A nanobody against a Thiomonas PSPase-like hydrolase

A tyrosine stands out from the alanines and leucines of a helix at this site, beside loops rich in aspartate and arginine. It belongs to the target, a PSPase-like HAD-superfamily hydrolase (subfamily IB) from an unclassified Thiomonas. All structures and binding outcomes here are predicted, not measured.

Target sequence: MKNNSPVWAAFDFDGTLTQRDSLLPFLRQVLGAGRLAATLTMQAPWLAAYAVGLLANDRAKARLLRHTLGGMHRSILQEHGKSYATNTLPQLLRPAMMQRLRQHQAQGHTCVLVTASLTLYTQDWGLTAGLTQVIGSELAYDENGLATGALQGKNCYGAEKAVRLRELLPSNAKLYAYGDSRGDLEMLAMADKAWVINQENDYGRKLPELK

Starting nanobody (VHH): QVQLQESGGGLVMTGGSLRLSCAVSGRTDGLYLMAWFRQAPGKEREFVSGMILIGGITYSADSVKDRFTISRDKTKNTVYLQMNSLKPEDTAVYYCAATSYSLFARMGFPSEYDYWGQGTQVTVSS

Co-folded model of the target and the binder:
């Protein structure tokens, strides 16, 4: 009876499938090292306000995106996203976690990416990696095709990850979830089996075998 | 990969001073936050002091904020914790930590840091 339940595996991206942040190297590709450094220096007070709890996550992210990507045309950003997904992102991946993804795929499980990272670059990478769907944060564009700095809809972070994943899951699905400790608590809590990828499991190398 | 090595711990009398060092090696591009944490026996690891590397903005826990100062020497890739007016309750293992996961990390939470040193013991005697 229950062995007909579909099996899904949901993966966070930054820190889970990747060894480090994927946004900063992307911004460096788009702006170059010099312009990125100057922009981050000018934004340091707001980044500090976020780090000590005085500024909300979505506000801090929108401010940074406005001052880095704002005013750029969709087509230019999409070219950067495709290039980044092909040439740079593979170097950031955790091999052990990619092996875990492949194990789920080999068992016929539906694998999805659920990330606060921009779909601008995670969408193309995810499809090439064989993920069924990429759920992520999307840039907003104005009627002239220029990035506004805002996100289209909500940031795919925290509870929003769980909301979006629940809308996609079949009602009888068995769910595996992989994430980190801050932006994934709600997604991890909804899963039948969940892991926080951290030093304790040697960043995925010491996960229990997938049966 | 980033490696962190603490030094400078030891035994000191109440009212004394110590300077802890955290040497940073490996791929240091993209580091964003560095911090000192401490853990006394039987207690949870707690935030002591931290720095946003861009701009050099620092923040310290209330219990130490007028006694401890975090600083950095970029030319030596070293972060320091100057500890003054030490008290017995400062006795702990002190850990250096760093993160490059996201520009949106919260400074005071150990889970935000992906690189840790081995720790150095500080003992403050009466």
């Amino acid at each position: 009876m229950k062995n007909n339940s579909p099996v899904w595996a949901a993966f966070d991206f930054d820190g889970t499938l990747t060894q480090r942040d994927s946004l900063l190297p992307f911004l460096r590709q788009v702006l170059g090292a010099g312009r990125l450094a100057a922009t981050l220096t000018m934004q340091a007070p707001w980044l500090a306000a976020y780090a000590v709890g005085l500024l909300a996550n979505d506000r801090a992210k929108a401010r940074l995106l406005r001052h880095t990507l704002g005013g750029m045309h969709r087509s230019i950003l999409q070219e950067h996203g495709k290039s980044y997904a092909t040439n740079t992102l593979p170097q950031l991946l955790r091999p052990a976690m990619m092996q875990r993804l492949r194990q789920h795929q080999a068992q016929g499980h539906t694998c999805v990416l659920v990330t606060a990272s921009l779909t601008l670059y995670t969408q193309d990478w995810g499809l090439t990696a064989g993920l069924t769907q990429v759920i992520g944060s999307e840039l907003a564009y104005d009627e002239n095709g220029l990035a506004t700095g805002a996100l289209q809809g909500k940031n795919c972070y925290g509870a929003e990850k769980a909301v979006r994943l629940r809308e996609l899951l079949p009602s009888n699905a068995k769910l595996y979830a992989y994430g980190d400790s801050r932006g994934d608590l709600e997604m991890l809590a909804m899963a039948d089996k969940a892991w926080v990828i951290n030093q304790e499991n040697d960043y995925g190398r010491k996960l229990p075998e997938l049966k | 990969q980033v490696q962190l090595q603490e030094s400078g711990g030891g035994l000191v009398m109440t009212g004394g001073s110590l300077r802890l060092s955290c040497a940073v090696s490996g791929r240091t591009d993209g580091l964003y936050l560095m911090a000192w944490f401490r853990q006394a026996p039987g207690k949870e690891r707690e935030f002591v002091s931290g720095m946003i590397l861009i701009g050099g903005i620092t923040y310290s826990a209330d219990s130490v904020k007028d006694r401890f100062t975090i600083s950095r020497d970029k030319t030596k890739n070293t972060v320091y914790l100057q500890m003054n007016s030490l008290k017995p309750e400062d006795t702990a293992v002190y850990y250096c930590a760093a993160t490059s996961y996201s520009l949106f990390a919260r400074m005071g939470f150990p889970s935000e840091y992906d690189y840790w040193g081995q720790g150095t013991q500080v003992t403050v005697s009466s």

Numbering is sequential along each chain and follows no antibody scheme. Target residues are labelled as such; all others are the binder's. Initially, CDR2 lies against the target's hydrophobic helical surface, while CDR3 reaches both target Y50 and the polar loops. Each mutant is made from, and compared with, the best design so far, called the incumbent.

Y32D, in CDR1, ranks far lower than the starting design. The tyrosine only grazes target L47, yet with aspartate the binder cannot be placed reliably. A negative charge may be unwelcome between that leucine and the acidic target D21.

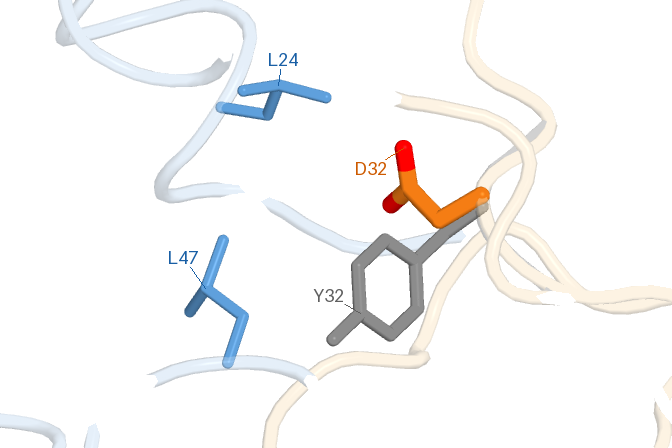
Y32D overlaid on the earlier pose near target L24 and L47, with the old side chain gray, the new one orange and target residues blue. Only one of the repeated predictions is pictured each time, with dashes for its possible hydrogen bonds; the description keeps to bonds found in a majority of the models.

With D29E in CDR1 and I54R in CDR2, predicted binding is weaker. Neither acid at 29 makes a lasting contact, and R54 rests on target L40 as the isoleucine does. A charge on this hydrophobic patch is the likelier cause, though the changes are not tested separately.

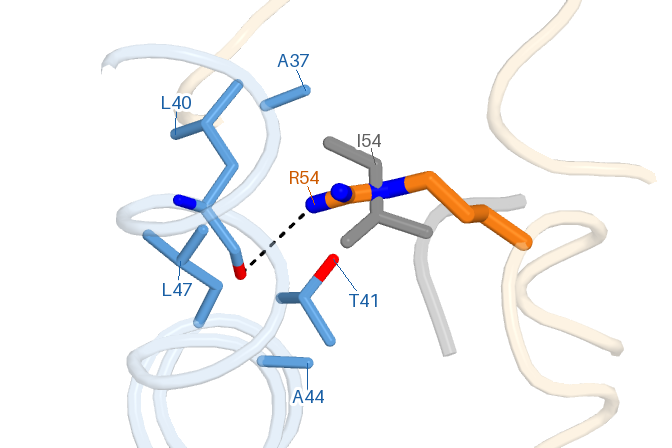
I54R near target L40, T41, A44 and L47.

The CDR3 pair L103M and F104L comes out far behind in the prediction. In the incumbent, L103 skims the helical surface, while F104 sits against target Y50, A60, K61 and L64 and hydrogen-bonds through its backbone to that tyrosine. The mutant has no dependable binding geometry. Leucine may fill the ring's space poorly, but the methionine could share the blame.

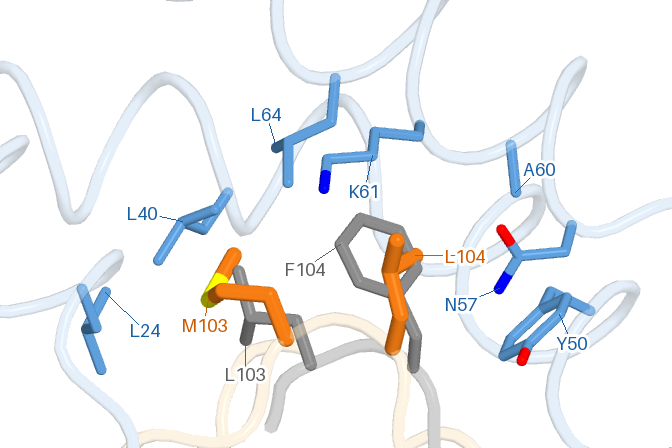
F104L and L103M among target L24, L40, Y50, K61 and L64.

Y101G, in CDR3, is expected to enhance affinity, and this mutant becomes the incumbent. The tyrosine lies against target G15 and R20 and shares a backbone hydrogen bond with target D21; glycine keeps only a faint touch on the aspartate. Lost contacts do not explain a gain. Perhaps a smaller, more flexible residue lets the rest of CDR3 settle better.

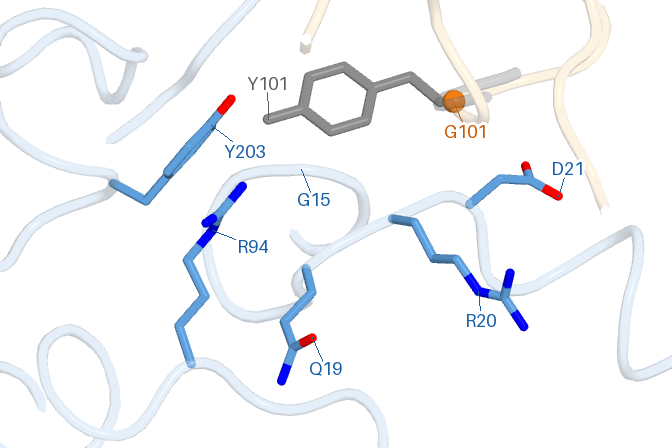
Y101G beside target G15, Q19, R20 and D21.

G30S, in CDR1, leaves predicted binding about the same and is not kept. Serine meets target R20, where glycine has no stable contact, but this small addition apparently counts for little.

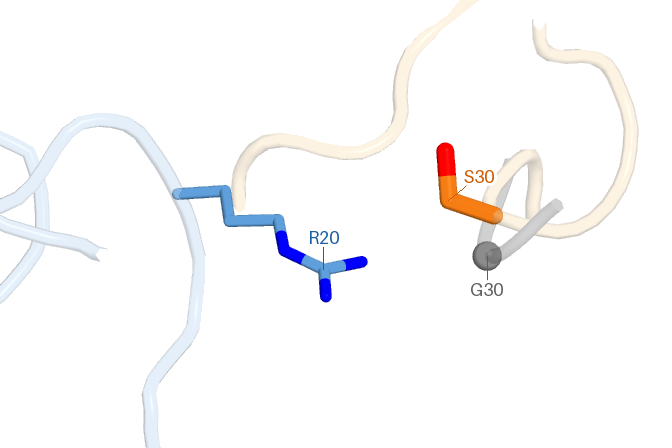
G30S next to target R20.

The mutant combining I52Y in CDR2 with G101F and E112Q in CDR3 is expected to be a weaker binder. Y52 adds target L47 to the existing contact with target A48, and Q112 lies closer against target R182, though without a complementary charge. F101 recovers the earlier tyrosine's contacts and adds target Q19. Elsewhere, Y32 gains target L24 and M107 gains target V52. The decline despite this extra contact fits a penalty for a ring at 101, without isolating it.

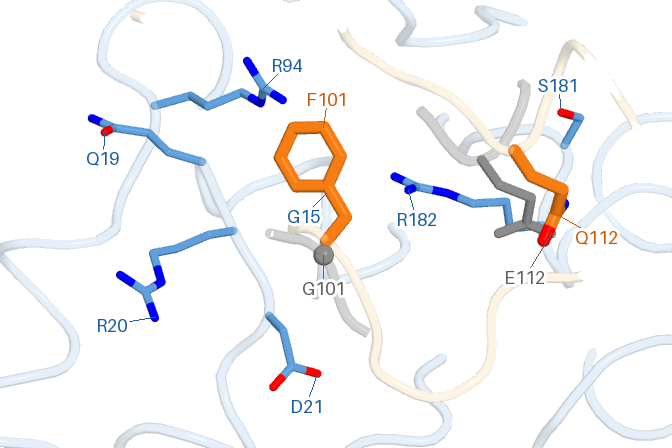
G101F and E112Q with target G15, Q19, R20, D21 and R182.

A105V, in CDR3, ranks about level with the incumbent, which stays. Either side chain only brushes target Y50 and A51. The backbone hydrogen bond from F104 to target Y50 disappears, suggesting that it is dispensable.

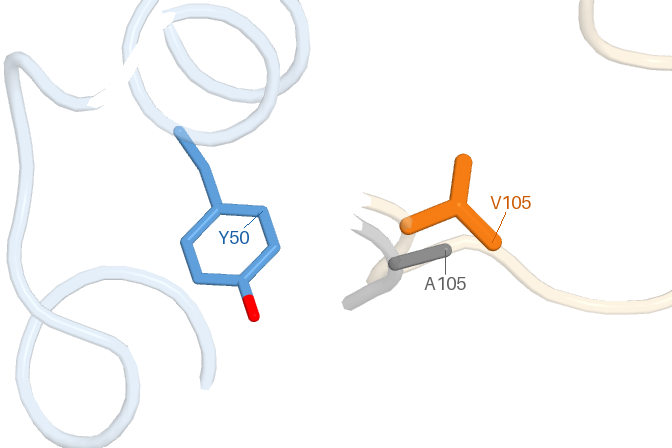
A105V beside target Y50.

Together, F104Y and D114H in CDR3 are expected to reduce affinity. Y104 retains the phenylalanine's contacts except target L64. H114 loses the backbone hydrogen bond to target Y203 and sits loosely near target D180, Q199 and Y203, while the D29 backbone gains a bond to target R20. The added hydroxyl may suit the largely nonpolar pocket poorly, but either change could be responsible.

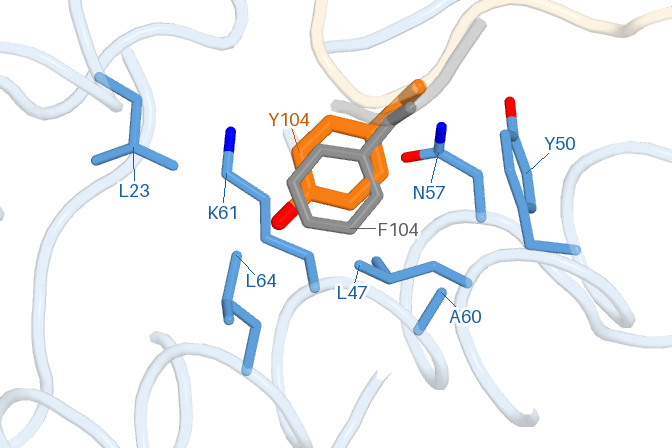
F104Y among target Y50, A60, K61 and L64.

Y32I, I54L and F109E, one in each CDR, make little difference to predicted binding and are not carried forward. I32 meets target D21 in place of a glancing contact with target L47, and L54 stays on target L40. E109 forms a salt bridge with target R182, which F109 does not hold in the incumbent, while I57 loses target P45. Gains and losses may cancel.

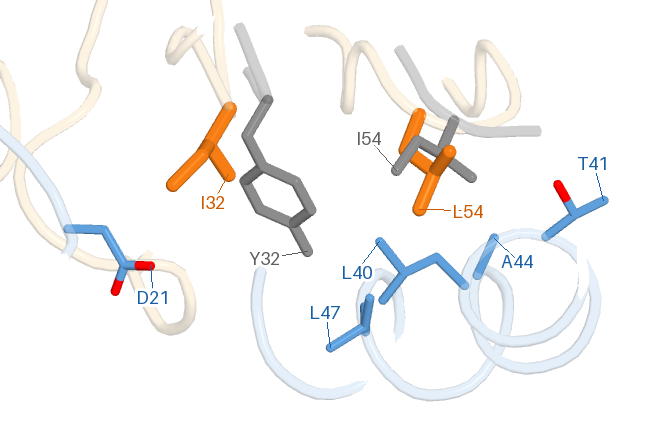
I54L and Y32I near target D21, L40, A44 and L47.

With F104H and D114L in CDR3, predicted binding is far weaker. No reliable complex emerges, so neither the packing at 104 nor the backbone bond from 114 to target Y203 can be traced. Histidine is smaller and more polar than phenylalanine, a plausible liability, though D114L may contribute.

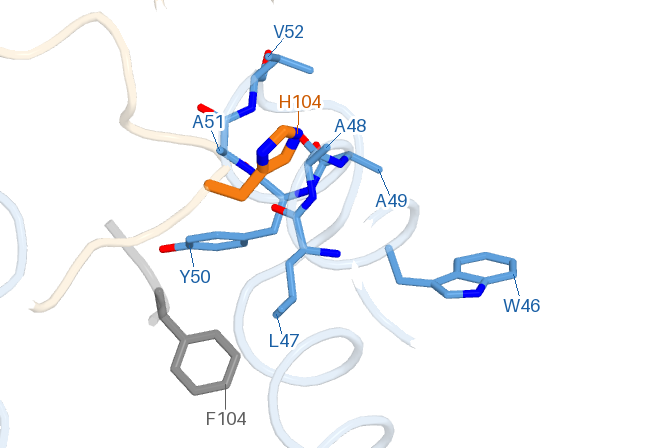
F104H overlaid on the earlier pose, with target L47, Y50 and A51.

F104K alone ranks far lower. The ring's contacts with target Y50, A60, K61 and L64 give way to an uncertain placement of the whole binder. This isolates position 104: a flexible, positive side chain probably cannot replace a hydrophobic ring, especially beside target K61.

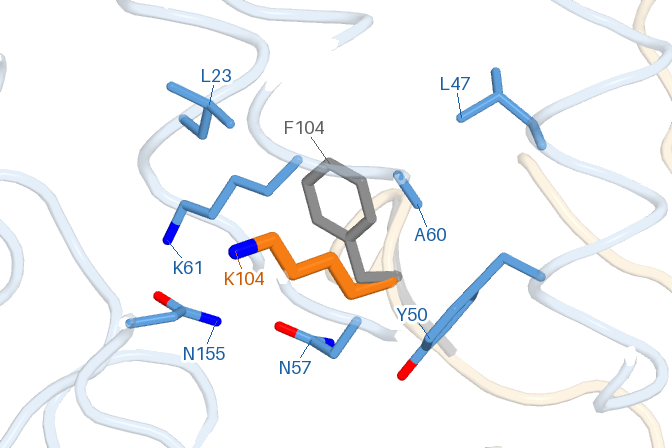
F104K overlaid on the earlier pose, near target Y50, A60 and K61.

M107T, in CDR3, comes out behind in the prediction. Threonine preserves the packing and backbone pairing with target A51 and even adds a hydrogen bond to its backbone. The contacts do not explain the loss; a branched side chain may suit the loop less well.

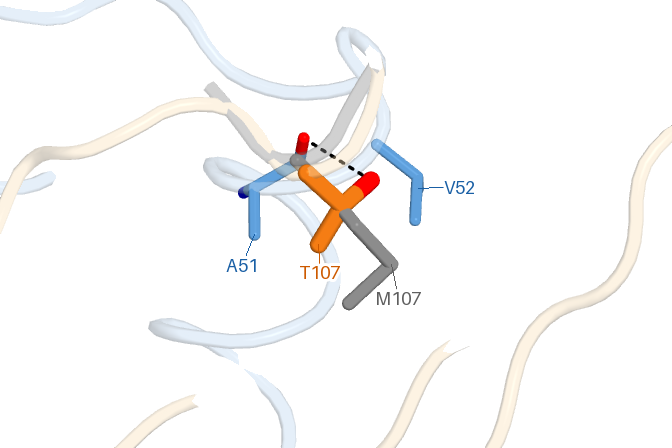
M107T beside target A51 and V52.

Predicted binding is stronger with L33I in CDR1 and T99I in CDR3, and both enter the incumbent. Neither original residue holds the target; afterwards I33 just reaches target A51 and I99 still has no stable contact. S100 gains a hydrogen bond to the backbone of target Q19, while F104 loses its bond to target Y50. The benefit may be indirect, through the shape of the loops.

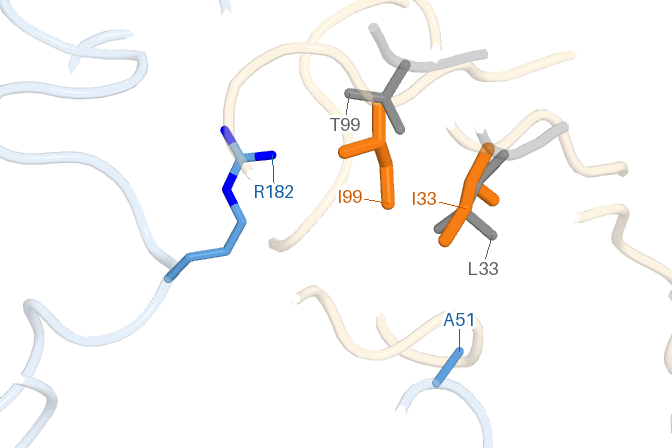
T99I and L33I with target A51 and R182.

G30S in CDR1, now paired with I52G in CDR2, ranks lower. Serine firms up a light contact with target R20, but G52 gives up target A48. D29 loses a salt bridge to target R20, S100 its bond to target Q19, and W116 a backbone bond to target Q199, though it gains contact with target E200. Since G30S alone is neutral in an earlier incumbent, removing the isoleucine's hydrophobic packing is the likelier cause.

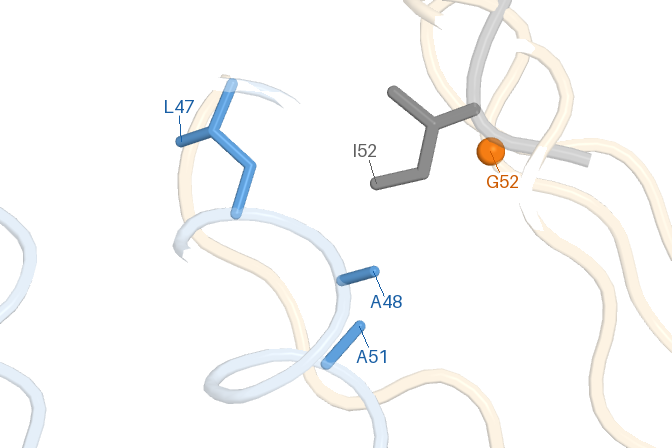
I52G near target L47, A48 and A51.

I33L in CDR1, with S100G and G108F in CDR3, comes out ahead in the prediction and becomes the incumbent. The restored leucine still grazes target A51. G100 drops the serine's contacts with target Q19 and R20 but keeps its backbone pairing with target D21. F108 rests on target V52, where glycine only skims target A51. Elsewhere, Y32 hydrogen-bonds to target R20, Y115 bonds to the backbone of target Q19, L103 settles on target L47, and R27 no longer crowds the like-charged target R20. Added hydrophobic cover and a more pliable loop may both help.

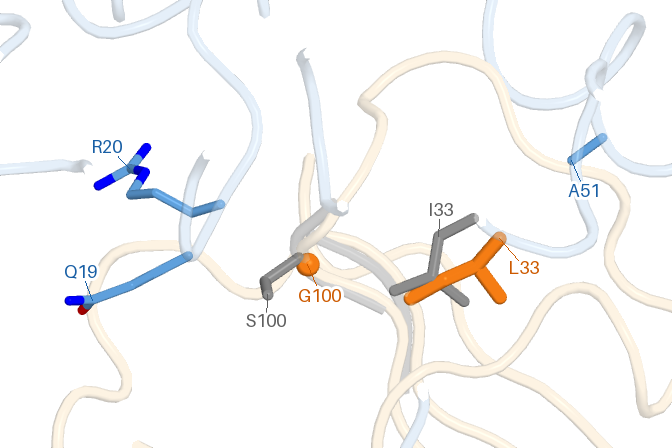
S100G and I33L with target Q19, R20 and A51.

This mutant is the best overall and is expected to be a far stronger binder than the start, with a confidently modelled interface. Its net changes, all in CDR3, are T99I, S100G, Y101G and G108F.

Final sequence: QVQLQESGGGLVMTGGSLRLSCAVSGRTDGLYLMAWFRQAPGKEREFVSGMILIGGITYSADSVKDRFTISRDKTKNTVYLQMNSLKPEDTAVYYCAAIGGSLFARMFFPSEYDYWGQGTQVTVSS

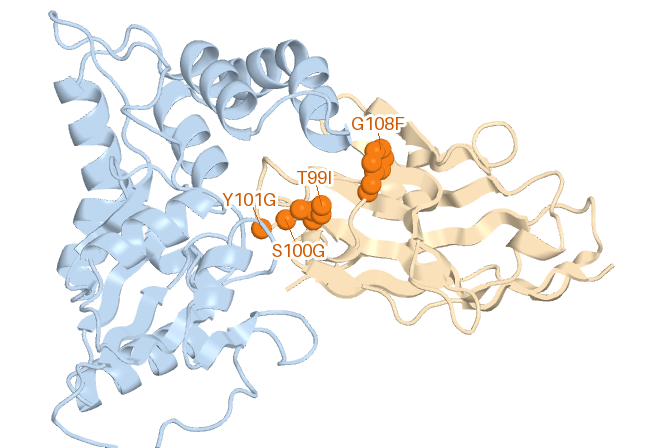
The final complex, with the target pale blue, the binder pale orange and side chains that differ from the start as orange spheres.

The predictions favor a binder that covers the target's helical surface with hydrophobic side chains. Phenylalanine at 104, against target L47, Y50, A60, K61 and L64, is the clearest preference: every mutant replacing it ranks lower, although only lysine is tested alone. Around it, the favored design has aliphatic residues at 52, 54, 57 and 103, methionine at 107 on target A51, and aromatic rings at 59 and 108 on target V52.

At the polar loops, the predictions favor glycines at 100 and 101, with the backbone at 100 and 103 bonding to target D21. Y32 bonds to target R20, and D114 forms a salt bridge with target R182 despite lying near target D180. Avoid aspartate at 32, lysine at 104 and threonine at 107 and, less certainly, arginine at 54, glycine at 52 or a ring at 101. Extra contacts alone are a poor guide to stronger predicted binding here.